Interviewer: The target is a DUF1450 domain-containing protein from Bacillaceae.

Target sequence: MQVLTIEICGNNELSWEEGWLDKIRMLGLQKGLEVQIDVNECHDLCSECMMYPYLIVERHVLMADSIPELYQRLVRYLDEKLSQASRREGDEHA

Starting binder: SLLRKEALRMMREQRDLLRKIFENPRDSRGPKREMRRVMKELIRLLKDNGIHDGADEVEHMVDHHAHSPQGAARAFARLIQVVMKHVN

Modelled complex:
């Protein structure tokens, strides 16, 4: 099972919501990924980090106006990632 | 816990106020004042529950450095760290 690391700043509201973190882990499992969530102390004093939910997945920053919207952006990101991987795998075996 | 629930409620209120401050920085005196009030209320809640580590530092930041948008954000970030260390 492929491991997916998601980084979250401890100052970000997403890190406060264990129920949403559990939903993200379940999302990964449903897609064949073992999600490891790293909550780190933020060194960036950027105000946006504390105003909007966000996460970092594979060096990409996903941000939204709400946690449910952020979750949907993560779903779309993973679906696109897995679709691209499936297409390459099929091409190599064809 | 009741402490965790109340602290998170106040942190969400501060997040909303910070959004208002940065959406209109030139007209943010009211939201900044309210944010400082909520920050001090949360600091008081921590102290009333025996959590003093870091609380004086954050209170100092609120009183002396949280009058600008950036100062408010910095004080809030530190307050979040104090809360999450003790109520998470």
């Amino acid at each position: 099972m492929q491991v997916l690391t998601i980084e979250i700043c401890g100052n970000n509201e997403l890190s406060w919501e264990e129920g949403w973190l559990d939903k993200i882990r379940m999302l990964g499992l449903q897609k064949g990924l073992e999600v490891q969530i790293d909550v780190n102390e933020c060194h960036d004093l950027c105000s946006e980090c504390m105003m909007y939910p966000y996460l970092i997945v594979e060096r990409h920053v996903l941000m939204a106006d709400s946690i449910p919207e952020l979750y949907q952006r993560l779903v779309r990101y993973l679906d696109e990632k897995l679709s691209q991987a499936s297409r390459r795998e099929g091409d190599e075996h064809a | 816990s009741l402490l965790r629930k109340e602290a998170l409620r106040m942190m969400r209120e501060q997040r909303d106020l910070l959004r208002k401050i940065f959406e209109n920085p030139r007209d943010s005196r009211g939201p900044k004042r309210e944010m400082r009030r909520v920050m001090k209320e949360l600091i008081r809640l921590l102290k009333d529950n025996g959590i003093h580590d870091g609380a004086d530092e954050v209170e100092h930041m609120v009183d002396h450095h949280a009058h600008s948008p950036q100062g408010a954000a910095r004080a809030f970030a530190r307050l979040i760290q104090v809360v999450m260390k003790h109520v998470n």

Designer: All structures and outcomes here are computed by a model, and none has been tested experimentally.

Interviewer: The first variant is A73L, on the binder's fourth helix, where the alanine rests against target S47. What happens?

Designer: It scores about level with the starting design, which remains the current lead. Leucine reaches target L45 and M50 as well as S47, so there seems to be room for bulk but little reward for it.

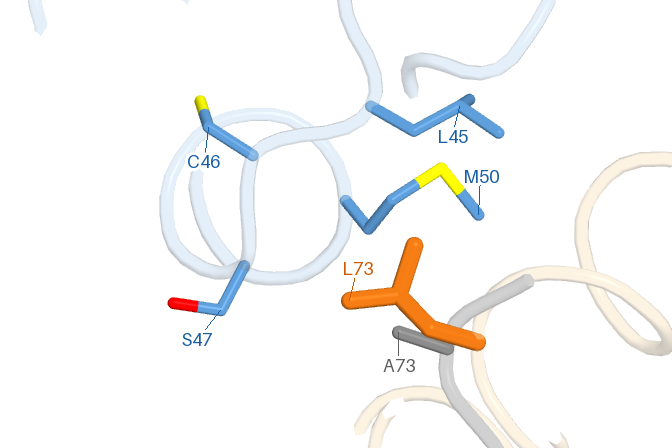
A73L beside target L45, S47 and M50, with the old side chain gray, the new one orange and target residues blue. These views use one predicted model apiece and draw its polar contacts as dashes; only those that persist from model to model count as bonds in the text.

Interviewer: What about R15W? This first-helix arginine forms a salt bridge with target E13 and lies against M51.

Designer: Predicted affinity falls sharply, and the model finds no reliable binding arrangement. Tryptophan cannot pair with the glutamate's charge, and its rigid rings may fit poorly where a flexible chain lay.

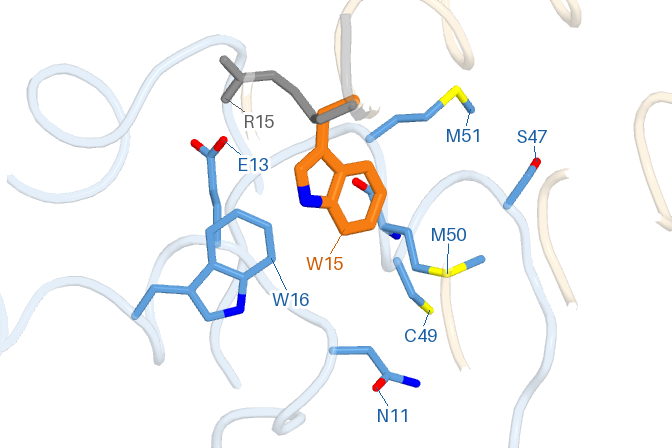
R15W laid onto the earlier design's pose, near target E13, W16, M50 and M51.

Interviewer: And I80L, on the fourth helix, where isoleucine touches target N11, W16 and M50?

Designer: That is computed to be unfavorable, and the binder's placement becomes uncertain. The two residues are the same size, so the position of the branch probably matters.

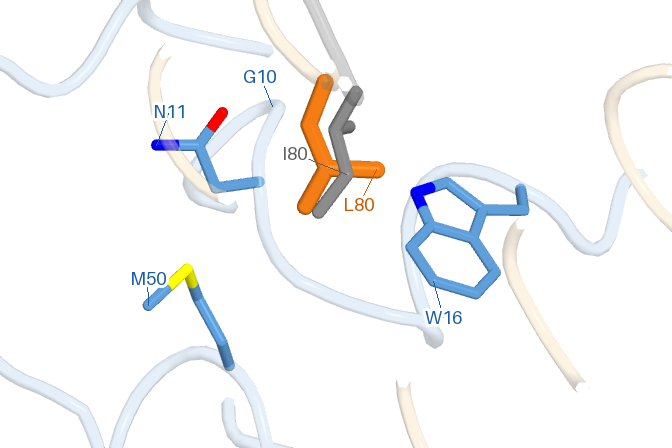
I80L with target N11, W16 and M50.

Interviewer: Binder F22, in the first helix, sits against target S47 and M51. How does F22L do?

Designer: It scores below the current lead, with no trustworthy pose. Leucine is still hydrophobic, but may not cover that patch as a flat ring does.

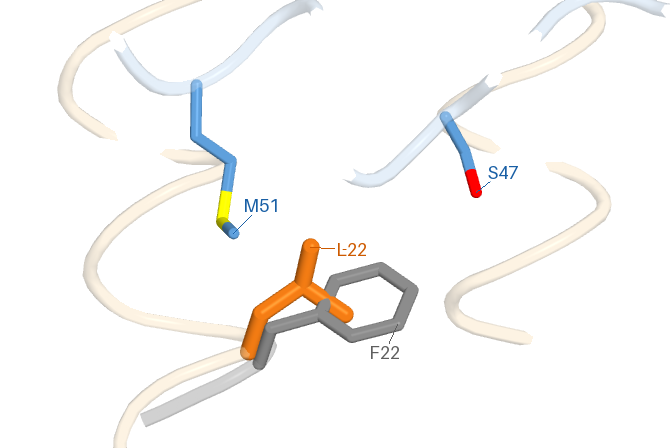
F22L with target S47 and M51.

Interviewer: Next is M11Y+F22Y. Binder M11 leans on target W16, and F22 on target S47 and M51.

Designer: Predicted affinity falls, and the complex is too uncertain to read contacts from. Either tyrosine could be placing a hydroxyl in a mostly nonpolar spot, but the pair doesn't reveal which matters.

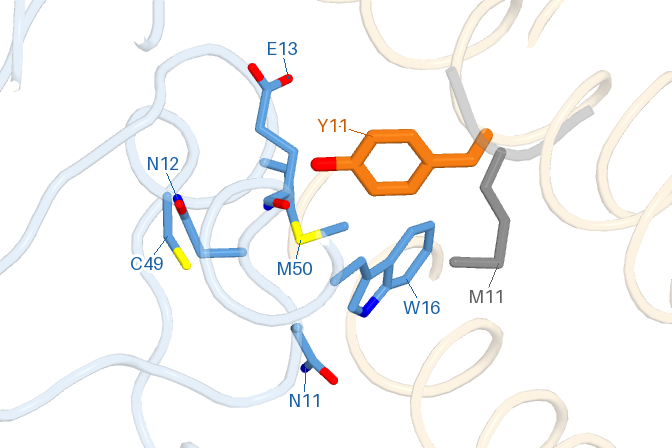
M11Y with target N11, E13, W16 and M50.

Interviewer: Then R4Q+R12Y, both in the first helix. R4 hydrogen-bonds to the backbone of target W16, and R12 forms a salt bridge with target E17.

Designer: The pair is computed to be strongly unfavorable, with no dependable pose. Removing two positive charges beside an acidic stretch of the target is a plausible cause.

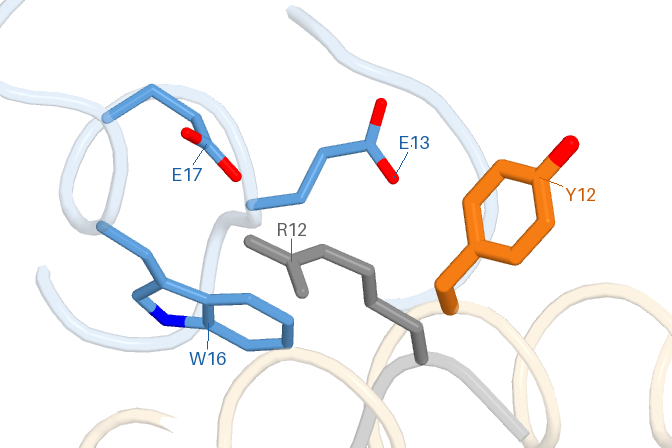
R12Y laid onto the earlier design's pose, near target E13, W16 and E17.

Interviewer: What does L8T do? That first-helix leucine packs against target W16.

Designer: Predicted affinity rises, and this becomes the current lead. Threonine only grazes target W16 and E17, but binder R12 and F76 now reach W16. A smaller side chain may let the tryptophan settle among its other neighbors.

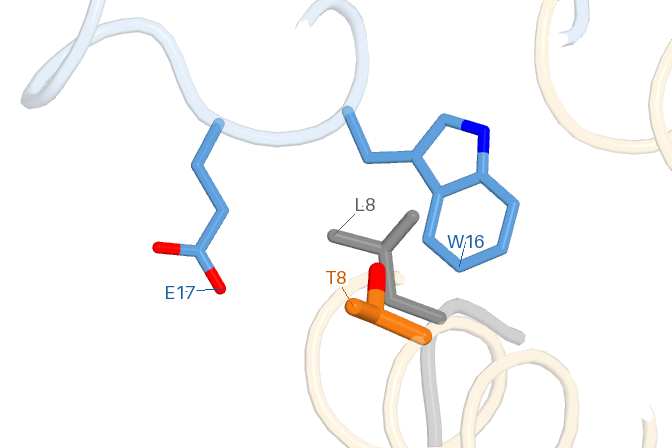
L8T with target W16 and E17.

Interviewer: With T8 in place, what about A55V? The alanine is in the third helix and has no consistent target contact.

Designer: It scores below the current lead. Valine makes no regular contact either, so the interface offers no explanation. Its weaker preference for helices might strain the binder's fold.

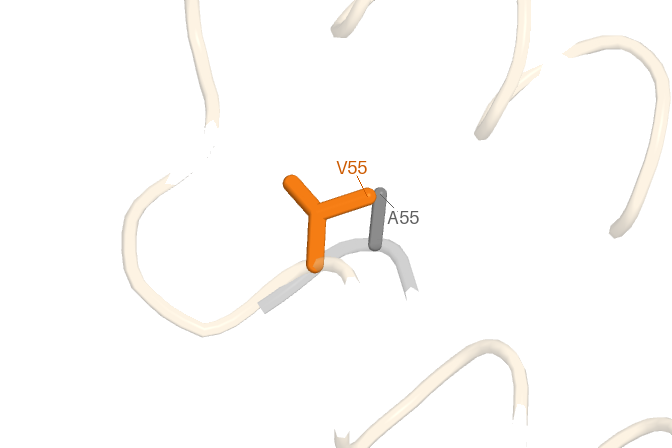
A55V, with no target residue close enough to draw.

Interviewer: Now Q14M+A73T. Binder Q14, in the first helix, has no lasting target contact, while A73 just brushes target M50 in this lead.

Designer: The combination is computed to be favorable, and both changes carry forward. T73 packs against target M50, binder R15 gains packing against target E13, and M14 makes no stable contact. Threonine may fill a small gap, or methionine may steady the fold, but neither can be credited alone.

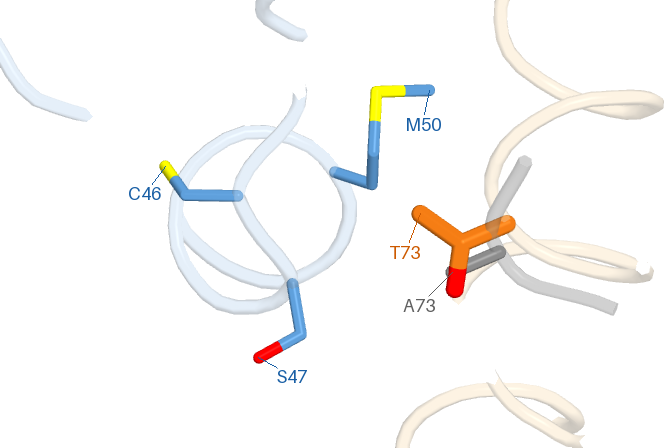
A73T with target C46, S47 and M50.

Interviewer: How about R19K+F22H? R19, in the first helix, hydrogen-bonds to the backbones of target M51 and D65 and touches M51 and Y52. F22 covers target S47 and M51.

Designer: Predicted affinity falls a long way. Lysine keeps the packing but loses both hydrogen bonds, while histidine keeps its packing and adds a hydrogen bond to target S47. Binder R15 no longer packs on target E13, nor T73 on M50. Arginine's forked tip may be needed to bridge the backbone sites, though the more polar ring at 22 could also contribute.

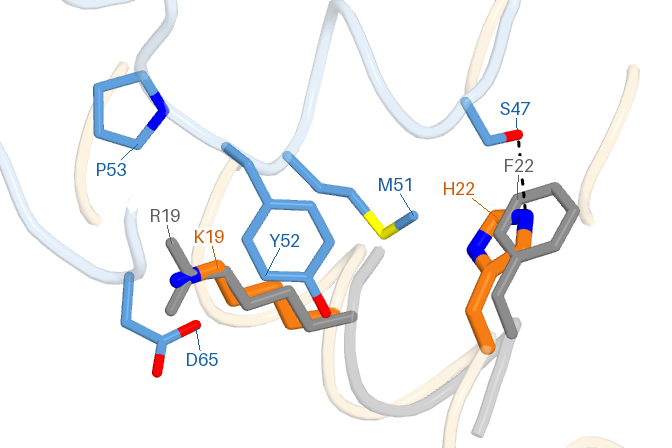
R19K+F22H with target S47, M51, Y52 and D65.

Interviewer: I80L comes up on this lead too, with isoleucine still touching target N11, W16 and M50.

Designer: Here it scores far below the current lead. Leucine meets the same residues, but binder F76 loses target W16, and R15 loses its packing on target E13. Isoleucine's shape probably helps seat the surrounding side chains.

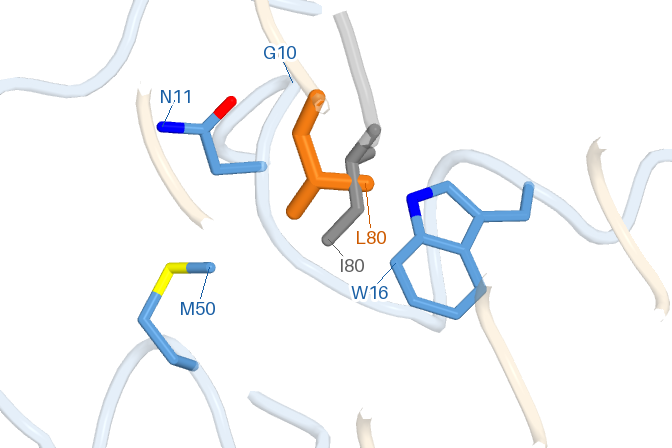
I80L near target G10, N11, W16 and M50.

Interviewer: What about K47R? This second-helix lysine has no regular contact with the target.

Designer: It is computed to be very unfavorable, and the model cannot place the binder with confidence. The charge is unchanged, and the contacts don't account for it.

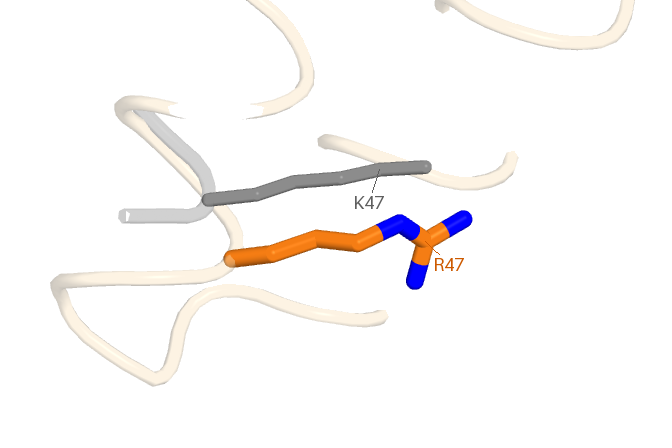
K47R, with no target residue within drawing range.

Interviewer: And E23P, in the loop after the first helix? The glutamate makes no steady target contact.

Designer: Predicted affinity rises, making this the current lead. Proline has no steady contact either, but binder R4 now packs against target E18 and R19 gains a salt bridge with target E13, while F76 loses target W16. Proline may stiffen the loop, and removing a negative charge may suit this acidic target.

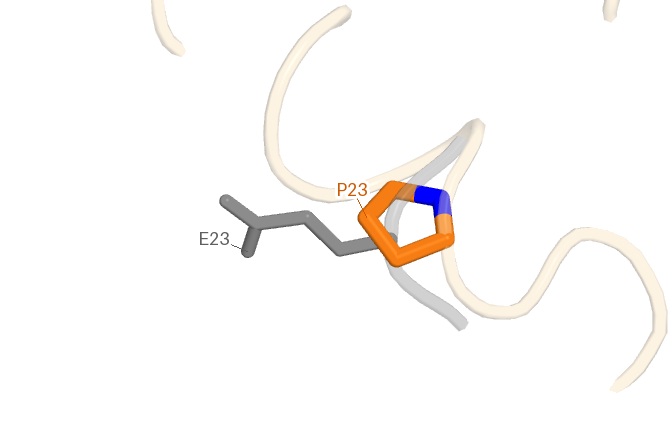
E23P, with no target residue near enough to show.

Interviewer: With P23 included, the next change is L18V. The leucine, in the first helix, lies against target M50 and M51.

Designer: That scores below the current lead. Valine touches only M51, and is probably too short to span both methionines.

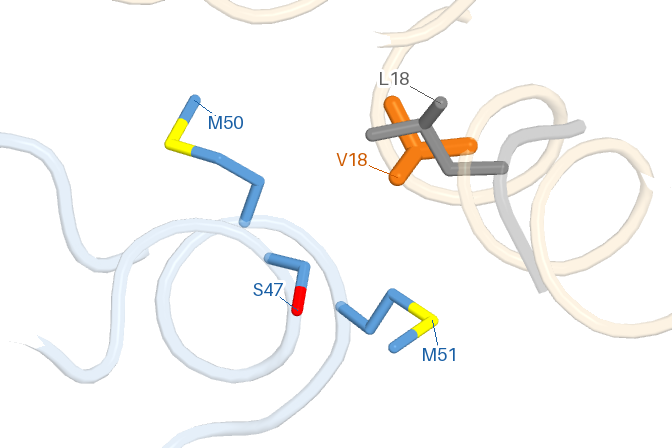
L18V with target S47, M50 and M51.

Interviewer: Then M11F+M35F. Binder M11 rests on target W16, and M35, in the second helix, has no consistent target contact.

Designer: Predicted affinity falls steeply. F11 still meets W16, and F35 makes no regular contact. Binder F76 regains W16 and R4 forms a salt bridge with target E18, but T8 and R12 lose W16, and L18 loses target M50. The added bulk may shift the helices.

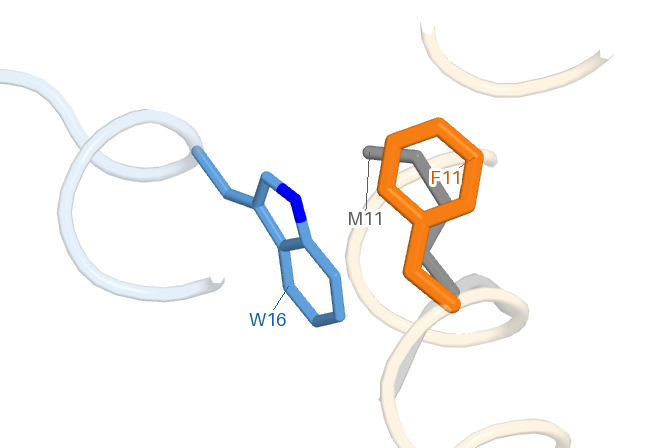
M11F from the paired variant, with target W16.

Interviewer: What if M11F is made alone, replacing that methionine against target W16?

Designer: Predicted affinity is essentially unchanged, and the lead keeps M11. The ring packs on W16, though binder L18 loses target M50 and R19 loses its salt bridge to target E13. This suggests the previous fall came from M35F, alone or together with F11.

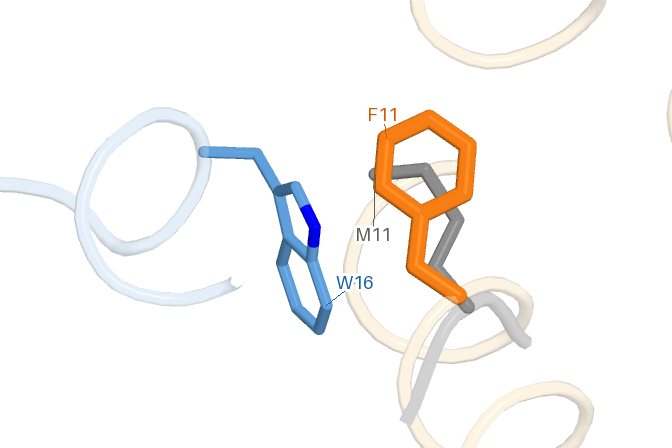
M11F with target W16.

Interviewer: What about reverting with T73A? The threonine packs against target M50.

Designer: It scores about the same, and T73 stays. Alanine only skims target L45 and M50, and binder L18 loses M50. Threonine therefore seems dispensable here, which hints that Q14M mattered in the earlier pair, although the background has since changed.

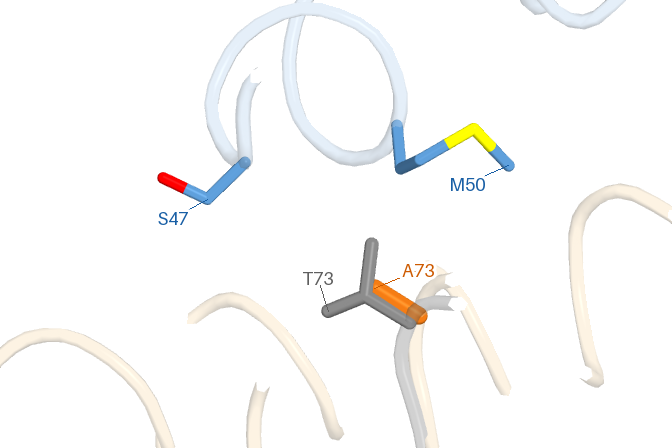
T73A with target S47 and M50.

Interviewer: K47R returns on the current lead, where the lysine still has no steady target contact.

Designer: Again it is computed to be strongly unfavorable. Arginine makes no steady contact, yet binder R4 loses target E18, L18 loses M50 and I80 loses N11. The effect appears indirect, and its cause is unclear.

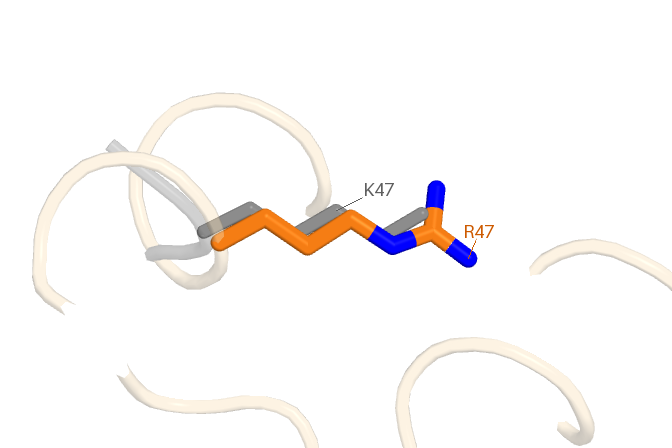
K47R, with no target residue close enough to appear.

Interviewer: And R4Q alone? The arginine hydrogen-bonds to the backbone of target W16 and packs against E18.

Designer: It scores far below the current lead. Glutamine holds no lasting contact. Binder T8 loses target W16, L18 loses M50 and R19 loses its salt bridge to E13, although F76 regains W16. Arginine's reach and charge probably anchor this end of the helix.

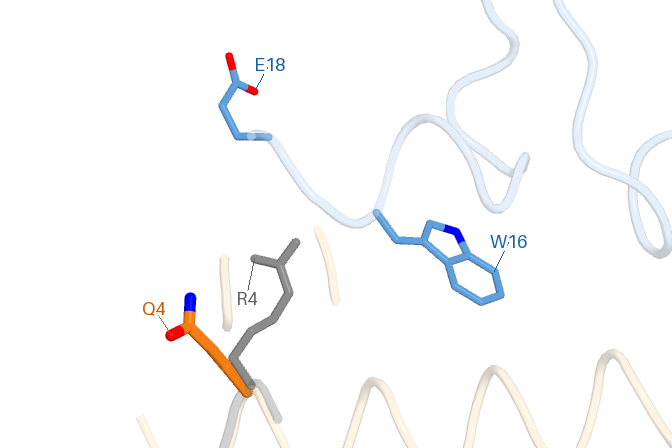
R4Q with target W16 and E18.

Interviewer: Which design comes out best overall?

Designer: The one carrying L8T+Q14M+E23P+A73T. Its predicted affinity is far above the starting design's, and its interface is modelled with confidence.

Final binder: SLLRKEATRMMREMRDLLRKIFPNPRDSRGPKREMRRVMKELIRLLKDNGIHDGADEVEHMVDHHAHSPQGATRAFARLIQVVMKHVN

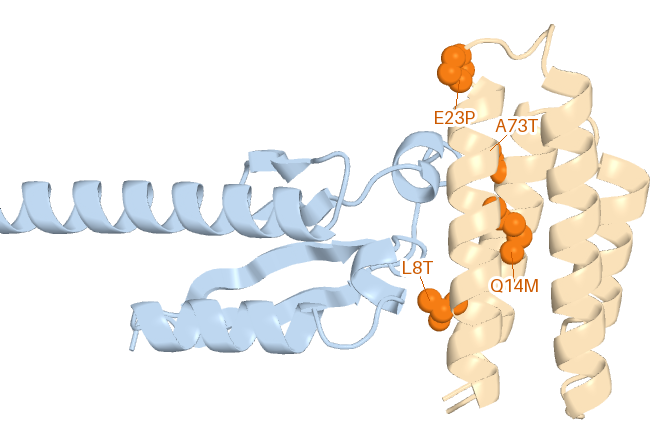
The whole final complex, with the target pale blue, the binder pale orange and side chains that differ from the start as orange spheres.

Interviewer: So what does this target want from a binder?

Designer: The predictions favor hydrophobic packing around target W16, M50 and M51, flanked by arginines. Binder R4 holds the backbone of target W16, R15 pairs with E13, and R19 reaches E13 and the backbones of M51 and D65. R12 pairs with E17. The evidence is clearest for R4 and R15, since R12 and R19 change only in pairs.

For packing, they favor leucine at binder position 18, phenylalanine at 22 and isoleucine at 80, with the smaller threonine at 8. Position 11 accepts methionine or phenylalanine, and 73 tolerates alanine, threonine or leucine. Binder F76 and A77 meet target M50, and M84 meets W16, but none is varied.

Away from the interface, the predictions favor proline at 23 and possibly methionine at 14. They argue against removing the arginines, shortening L18, or assuming that similar residues are interchangeable, as I80L shows. The same caution applies to A55V, K47R and probably M35F, which lower predicted affinity without any steady target contact.